Designing a nanobody against HybE

The target is the [NiFe]-hydrogenase assembly chaperone HybE from Pseudomonadota: MSDKAPTSWQFDPASALMQRCSAMSEGLPVNPALTAEVCWCVKERGDWLAGGIAPGFVRIFLLPGGGELWGDIPLGQQRYLALGSMDWRFVAAHDSELGDYQYVDLVQPISQVLGMAAARLLVGDARLALGLGAPVAVVGDEPRQPVSRRGFLRALSGRR

The starting nanobody, numbered sequentially along its chain: QVQLVESGGGLVQAGGSLRLSCAASGNILSIYTMGWYRQTPGSQRELVATIRLSKVLKAGNTNYVDSVKGRFTISGDNAKNTVYLQMSSLKPEDTAVYYCNLRFNLPGMRGDNEYWGQGTQVTVSS

Backbone model:
Amino acid sequence: MSDKAPTSWQFDPASALMQRCSAMSEGLPVNPALTAEVCWCVKERGDWLAGGIAPGFVRIFLLPGGGELWGDIPLGQQRYLALGSMDWRFVAAHDSELGDYQYVDLVQPISQVLGMAAARLLVGDARLALGLGAPVAVVGDEPRQPVSRRGFLRALSGRR
Amino acid sequence: QVQLVESGGGLVQAGGSLRLSCAASGNILSIYTMGWYRQTPGSQRELVATIRLSKVLKAGNTNYVDSVKGRFTISGDNAKNTVYLQMSSLKPEDTAVYYCNLRFNLPGMRGDNEYWGQGTQVTVSS
């Protein structure tokens, strides 16, 4: 358990997170077809959500920004966070340079991921399932909405 | 939005075979589970078979209810977002409406986006 209050990120933490992905993979089984990449990072209700790939994982990250999504839990503990009309199981963790963070593993075991293109699809699907809207994926065509997949991803069971 | 179109139902004598198909269309995530359920009047839908399909992971898992093991085989075609149920050695007890189901079930989340087909009748005569 961390002895310190969580660091609150005032600015986009994507570069800092990118720098830590390889170290976070140490001690984990690795997939040699995967390399470190932060696919997206957005501020949501005052905290930061990011999708990232590394040799050891394909993950969603939550980093504190002083907002309403972040909630302290003891290191290694889990909690569910409602995003995109679904509940997501976040695990609390700590990094010596990022501070406290929480994460969701999108695949286990990592050896099942076919490669970087597959990992990017999974992280992109997760962004849409979280209800964060579509990222800017195509140069020259950037309508924020109505090209959102929110309706598609938010079709709940029993919505008949 | 996801739409499911079933085909392949019909009338068959006991001991015969049928092959059901279900094609999914619309905005399909990279990992999903498809399957078949069946229902008789006055009963709840019961699971028959499922298969996990993925464009991003190595081959997926299948699961069967005990009463159909060895007689039914579920298979999938990831490129067509289509699943098949090969039904052999059919019994009158297999008579039911068979429904196709698709669920998005990303690891680490609770709850599902679930879709159902309209159903296809299978009737097995003595």
């Amino acid at each position: 358990m961390s002895d310190k209050a969580p660091t609150s990120w005032q600015f986009d933490p994507a570069s800092a997170l990118m720098q830590r992905c390889s170290a976070m993979s140490e001690g984990l089984p690795v997939n040699p077809a995967l390399t470190a990449e932060v696919c997206w990072c957005v501020k949501e209700r005052g905290d930061w959500l990011a999708g990232g790939i590394a040799p050891g994982f394909v993950r969603i990250f939550l980093l504190p920004g002083g907002g309403e999504l972040w909630g302290d839990i003891p290191l290694g503990q889990q909690r569910y966070l409602a995003l995109g009309s679904m509940d997501w199981r976040f695990v609390a963790a700590h990094d010596s340079e990022l501070g406290d963070y929480q994460y969701v593993d999108l695949v286990q075991p990592i050896s099942q991921v076919l490669g970087m293109a597959a990992a990017r699809l999974l992280v992109g699907d997760a962004r849409l399932a979280l209800g964060l809207g579509a990222p800017v994926a195509v140069v020259g065509d950037e309508p924020r909405q109505p090209v959102s997949r929110r309706g598609f991803l938010r079709a709940l069971s029993g919505r008949r | 939005q996801v739409q499911l179109v079933e085909s392949g139902g019909g009338l068959v004598q006991a001991g015969g075979s049928l092959r059901l198909s279900c094609a999914a269309s619309g905005n399909i995530l990279s990992i999903y589970t498809m399957g078949w359920y069946r229902q008789t009047p006055g009963s709840q839908r019961e699971l028959v078979a499922t298969i996990r399909l993925s464009k991003v992971l190595k081959a997926g898992n299948t699961n069967y209810v005990d009463s159909v093991k060895g007689r039914f085989t579920i298979s999938g075609d990831n490129a067509k977002n289509t699943v098949y149920l090969q039904m052999s050695s059919l019994k009158p007890e297999d008579t039911a409406v068979y429904y196709c189901n698709l669920r998005f079930n990303l690891p680490g989340m609770r709850g599902d986006n679930e879709y159902w087909g309209q159903g296809t009748q299978v009737t097995v005569s003595s």

All structures and binding effects here are predictions from computer-built interfaces, and none is measured.

Does a variant combining L29→F, S30→N, Y32→N and K58→R bind the target less or more avidly than the starting design?

Prediction: More avidly. In the binder's CDR1, F29 keeps leucine's contact with target D125 and also reaches L128. N30 preserves serine's hydrogen bonds to D125 while adding contact with target L121. Position 32 makes no lasting contact either way, and R58 in CDR2 repeats lysine's interactions with target S111 and Q112. Elsewhere, binder F104 gains target A129, and binder I31 loses target L122. Broader coverage of the target's helix may explain the gain, but no single edit can take the credit. All four are carried forward.

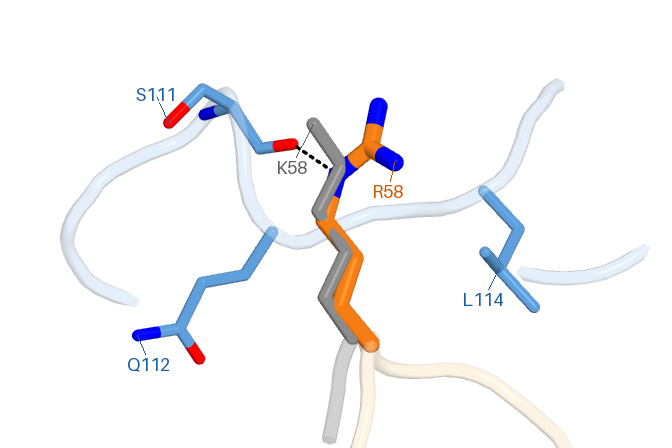
K58→R beside target S111, Q112 and L114, with the old side chain gray, the new one orange and target residues blue. These views use one predicted model apiece and draw its polar contacts as dashes; the description keeps to bonds found in a majority of the models.

How would you rate binder P107→G for affinity: positive, negative or null?

Prediction: Null, most likely. This CDR3 proline rests against target L106 and V107. Glycine gives up that packing but forms a backbone hydrogen bond with target L106, while binder V56 picks up target L122. The gains and losses may cancel. Proline stays.

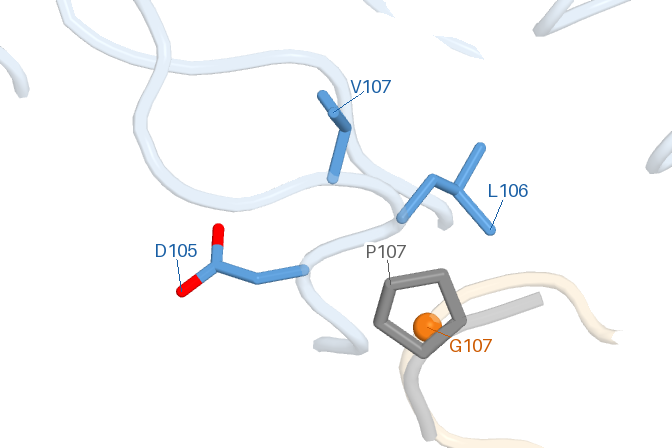
P107→G with target D105, L106 and V107.

What is your verdict on binder N113→M: a help, a hindrance or neither for binding?

Prediction: A help. The CDR3 asparagine only grazes target S85 and M86, whereas methionine settles against M86 and A129. Binder F104 also gains contact with target D125, and binder R110 with target D87. A longer, flexible, nonpolar side chain probably suits the hydrophobic surface between the target's strand and helix. M113 joins the best design so far.

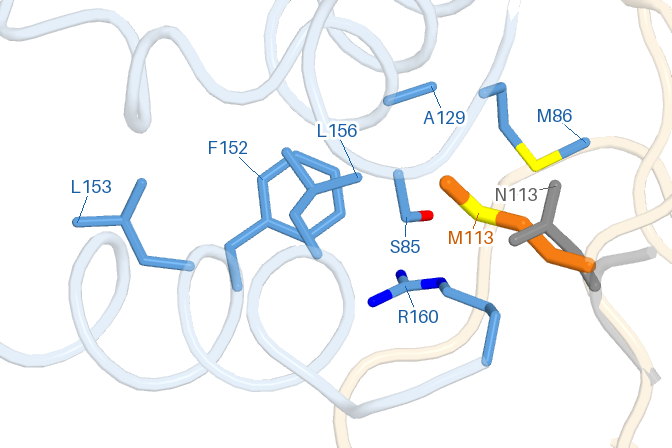
N113→M with target residues including S85, M86 and A129.

Does the variant with binder edits F29→N, N30→H, V56→F and L57→V bind less or more avidly than the best design so far?

Prediction: Much less avidly, and the binder sits differently on the target. In CDR1, N29 now touches target L121 and hydrogen-bonds to D125, while H30 keeps the bonds to D125 but loses L121. CDR2 comes almost free. V56 has a backbone hydrogen bond with target L114 and nestles against A118 and L121, but F56 merely brushes Q112. V57 loses leucine's contacts with target Q112 and V113. Losing the CDR2 anchor is a plausible cause, though the edits are not tested separately. None is kept.

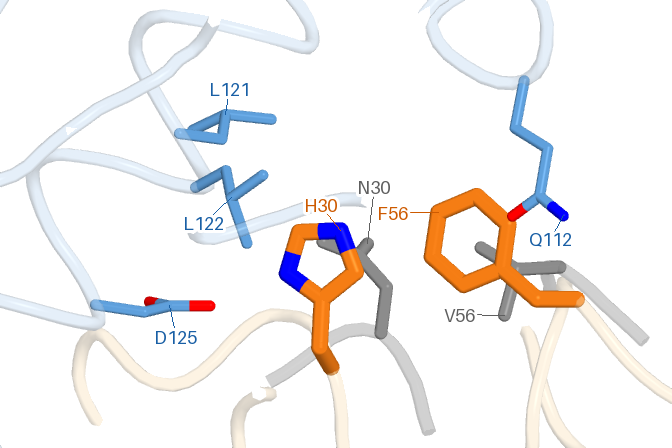
V56→F and N30→H with target Q112, L121, L122 and D125, the old binder laid onto the new pose.

Is binder V56→Q positive, negative or null for affinity?

Prediction: Strongly negative, most likely. The modelling finds no reliable placement for this variant, so its contacts cannot be read. Valine's small, nonpolar side chain lies against target A118 and L121, with its backbone bonded to L114. Glutamine is longer and polar, and may fit that spot poorly. Together with the phenylalanine variant, this suggests little room for a larger residue. Valine stays.

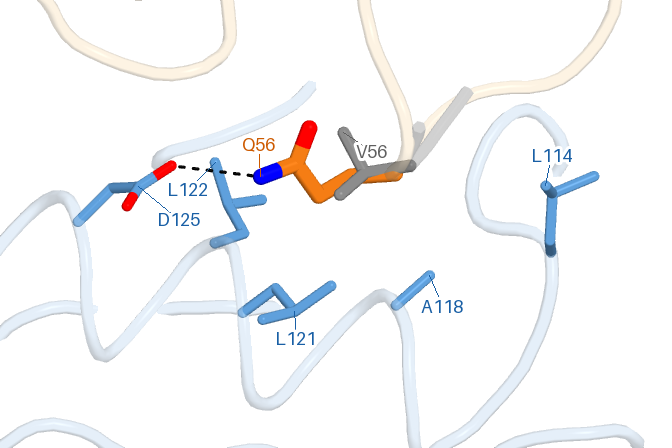
V56→Q with target L114, A118, L121, L122 and D125.

Would you call binder F104→L a help, a hindrance or neither for binding?

Prediction: A hindrance. The CDR3 phenylalanine lies against target D125 and A129, while leucine only just reaches A129. A new hydrogen bond from the backbone of binder I31 to target D125 does not make up the difference. Both side chains are hydrophobic, so the ring's reach and broad face are probably what count. F104 is retained.

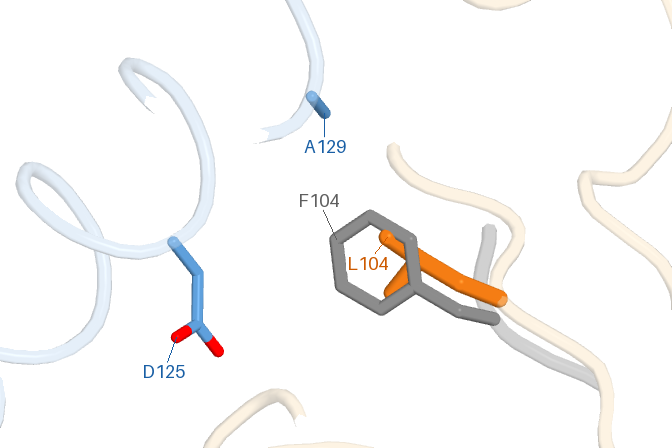
F104→L with target D125 and A129.

Does the binder's Y115→F variant hold the target less or more avidly than the best design so far?

Prediction: About equally avidly. Neither residue at this CDR3 position keeps a consistent contact with the target, so removing the hydroxyl appears to change little at the interface. Tyrosine remains.

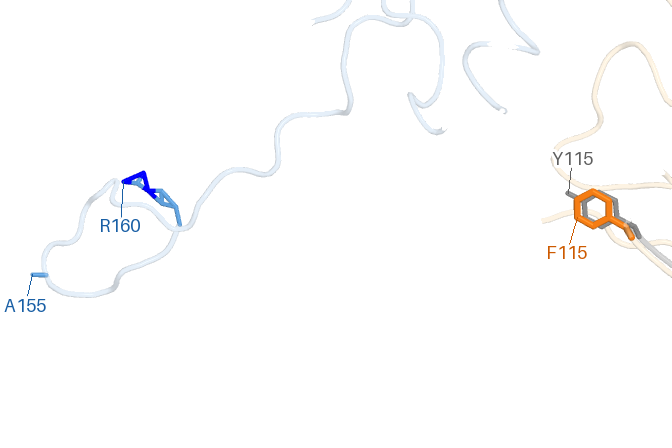
Y115→F with target A155 and R160.

Rate binder G108→V as positive, negative or null for affinity: which is it?

Prediction: Strongly negative, most likely. This CDR3 glycine pairs backbone to backbone with target R89, on a strand. Valine keeps that hydrogen bond and adds contact with target W88 and V104, but the binder moves. Binder F104 comes away from target D125 and A129, and binder L106 from target A126. Making room for a side chain here seems to pull the loop off the helix. The edit is dropped.

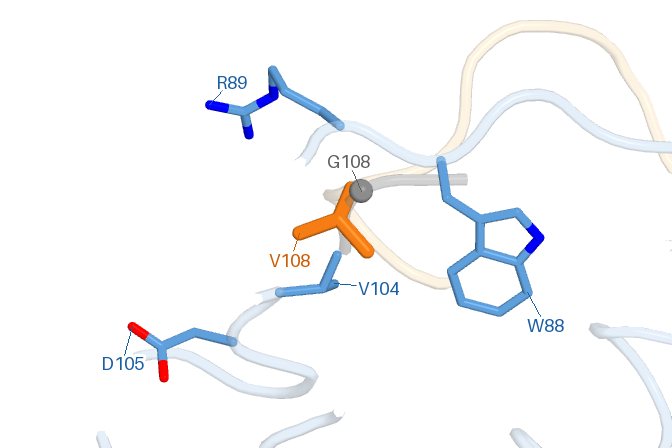
G108→V with target W88, R89, V104 and D105.

And your verdict on binder G108→W: a help, a hindrance or neither?

Prediction: A large hindrance. Tryptophan also preserves glycine's bond with target R89, and it touches target W88, V104 and L106. Yet binder F104 again loses target D125 and A129, and binder N30 loses target L121. Two very different side chains thus gain local contacts at the expense of those on the helix, which suggests that the loop needs glycine's small size or backbone freedom. G108 stays.

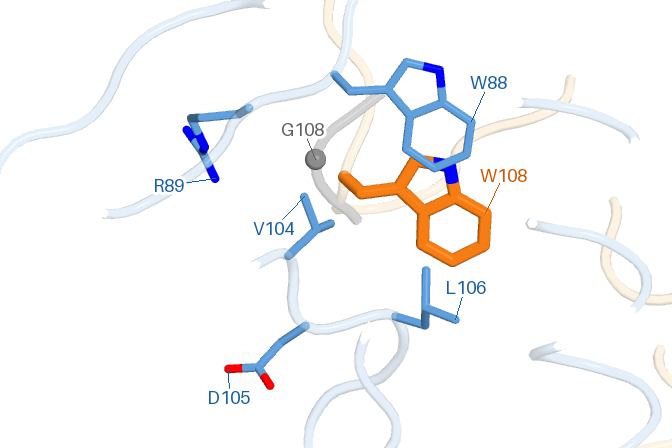
G108→W with target W88, R89, V104, D105 and L106.

With binder N30→S, is the target bound less or more avidly than by the best design so far?

Prediction: Less avidly. Restoring the original serine preserves the backbone and side-chain hydrogen bonds to target D125, but gives up asparagine's close contact with both L121 and D125. The slightly larger amide probably fits this part of the helix more snugly. This supports N30 as one contributor to the first variant's gain, and it is kept.

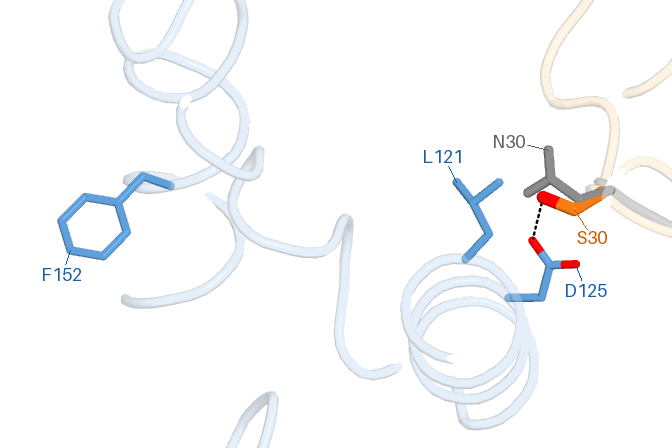
N30→S with target L121, D125 and F152.

Would you rate binder D112→E positive, negative or null for affinity?

Prediction: Null, most likely. Aspartate and glutamate both just skim target M86 from this CDR3 position. The charge is unchanged and the extra length finds no new partner. Aspartate stays.

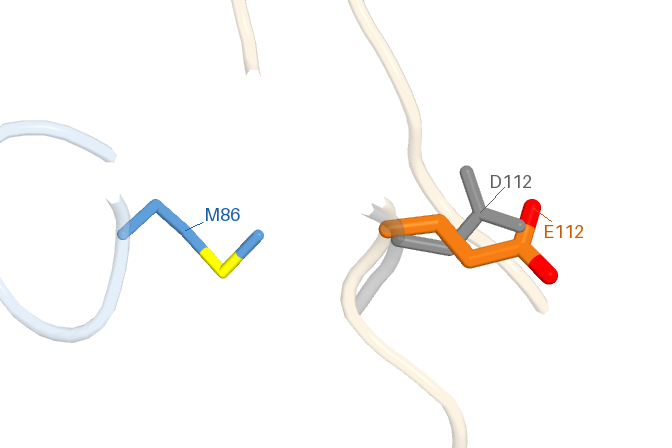
D112→E with target M86.

Is binder L57→I a help, a hindrance or neither for binding the target?

Prediction: A help. Leucine touches target Q112 and V113, while isoleucine touches only Q112. Next door, binder V56 trades target L121 for L122. These contacts do not readily explain the gain, though isoleucine's branching near the backbone may seat CDR2 a little differently. I57 is carried into the best design so far.

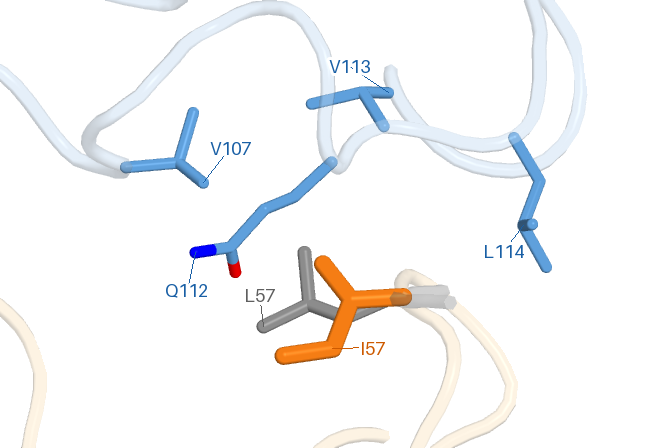
L57→I with target V107, Q112, V113 and L114.

Does a variant with binder edits F29→L, N30→S, I57→L and P107→A bind less or more avidly than the best design so far?

Prediction: Much less avidly. L29 still meets target D125, and S30 keeps its hydrogen bonds there but loses L121. L57 regains target V113. A107 keeps proline's contact with target L106, adds a backbone bond to it and reaches V107. Elsewhere, binder I31, V56 and R58 gain contacts with target L122, L121 and S111 respectively, while binder M113 loses target A129. Serine at 30 and leucine at 57 have each fared worse in single comparisons, so both probably contribute. The shares of the other edits are unknown, and none is adopted.

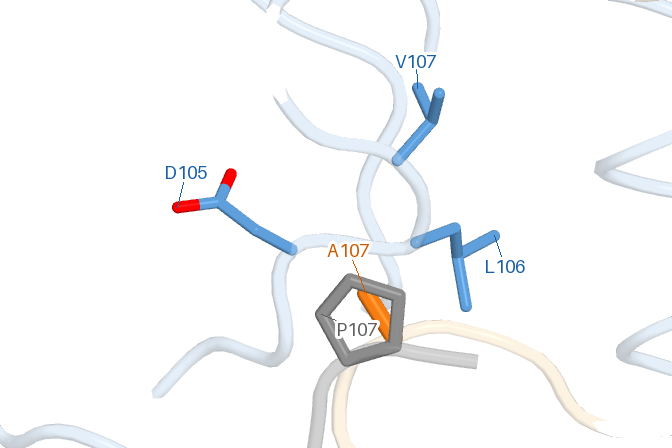
P107→A with target D105, L106 and V107.

Where does binder N30→R fall for affinity: positive, negative or null?

Prediction: Strongly negative, most likely. Arginine retains the contact with target L121 and the backbone bond to D125, and replaces asparagine's side-chain hydrogen bond with a salt bridge. Binder F29 gains target M86, L122 and A126, but CDR3 gives way: binder F104, L106 and M113 lose target D125, A126 and A129 respectively. The long side chain may rearrange CDR1 so that it crowds CDR3 off the helix, a cost that pairing opposite charges does not repay. N30 stays.

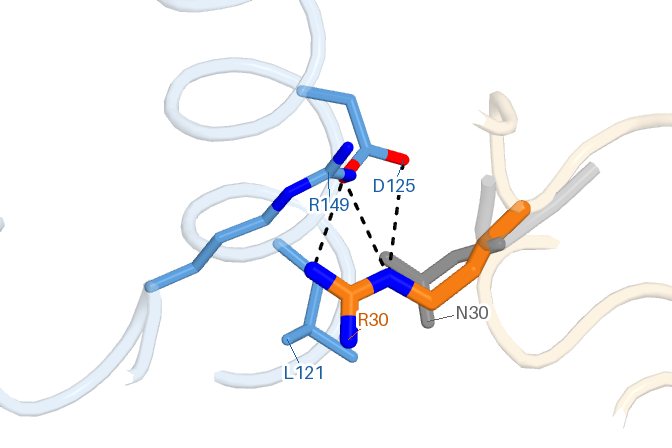
N30→R with target L121, D125 and R149.

What is your verdict on binder edits I57→L, L106→R, P107→L and G111→D together: a help, a hindrance or neither?

Prediction: A large hindrance. L57 touches target V107 and V113 as well as Q112. R106 exchanges leucine's hydrophobic contacts with target W88 and A126 for a salt bridge with D125. L107 moves from target L106 to D105, V107 and Q108, and D111 loses glycine's faint contact with target M86. Despite some gains in CDR1 and CDR2, binder N30, F104 and M113 lose target L121, D125 and A129 respectively. Putting a charge in place of binder L106 may disrupt the hydrophobic centre of the interface, but this variant cannot isolate that effect. All four edits are discarded.

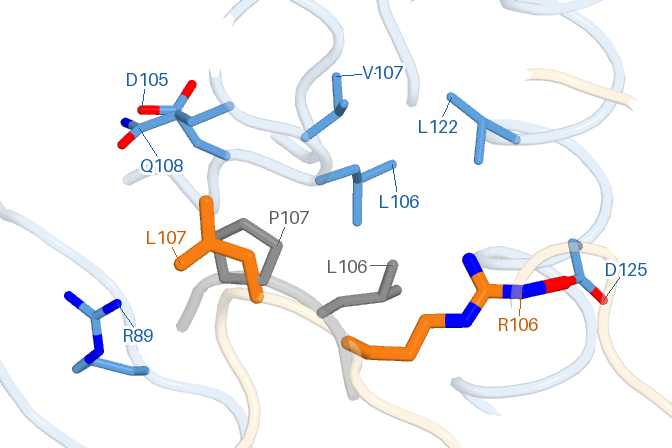
P107→L and L106→R with target residues including D105, L106, V107, Q108 and D125.

The best design overall carries L29→F, S30→N, Y32→N, L57→I, K58→R and N113→M. It is predicted to bind far better than the starting design, with a confidently modelled interface.

Its sequence is: QVQLVESGGGLVQAGGSLRLSCAASGNIFNINTMGWYRQTPGSQRELVATIRLSKVIRAGNTNYVDSVKGRFTISGDNAKNTVYLQMSSLKPEDTAVYYCNLRFNLPGMRGDMEYWGQGTQVTVSS

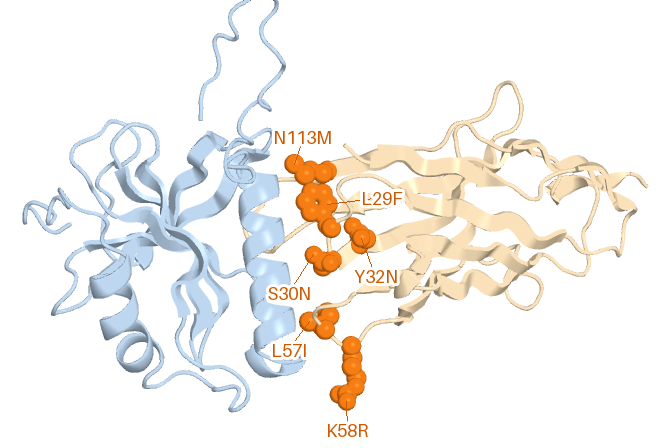
The whole final complex, with the target pale blue, the binder pale orange and side chains that differ from the start shown as orange spheres.

The predictions favor a binder that holds the target's strand around M86 to R89 and its helix from A118 to A129 at the same time. Along the strand, binder G108 and R110 make backbone hydrogen bonds with target R89 and D87. R110 also forms a salt bridge with D87 and touches Y80, and binder M109 covers target M86 and W88, although 109 and 110 are never varied. Toward the helix, the favored binder side chains are hydrophobic: an aromatic ring at 104, methionine at 113 and probably leucine at 106.

In CDR1, the predictions favor asparagine at 30, compact and able to hydrogen-bond with target D125, with F29 alongside on less direct evidence. In CDR2, they favor small, nonpolar valine at 56 and isoleucine at 57. The binder tolerates glycine at 107 and conservative edits at 112 and 115, without gain. The predictions argue against adding a side chain at 108, enlarging 56, shrinking 104 or placing arginine at 30. New contacts, even salt bridges to target D125, are not expected to help when CDR3 loses its hold on the helix.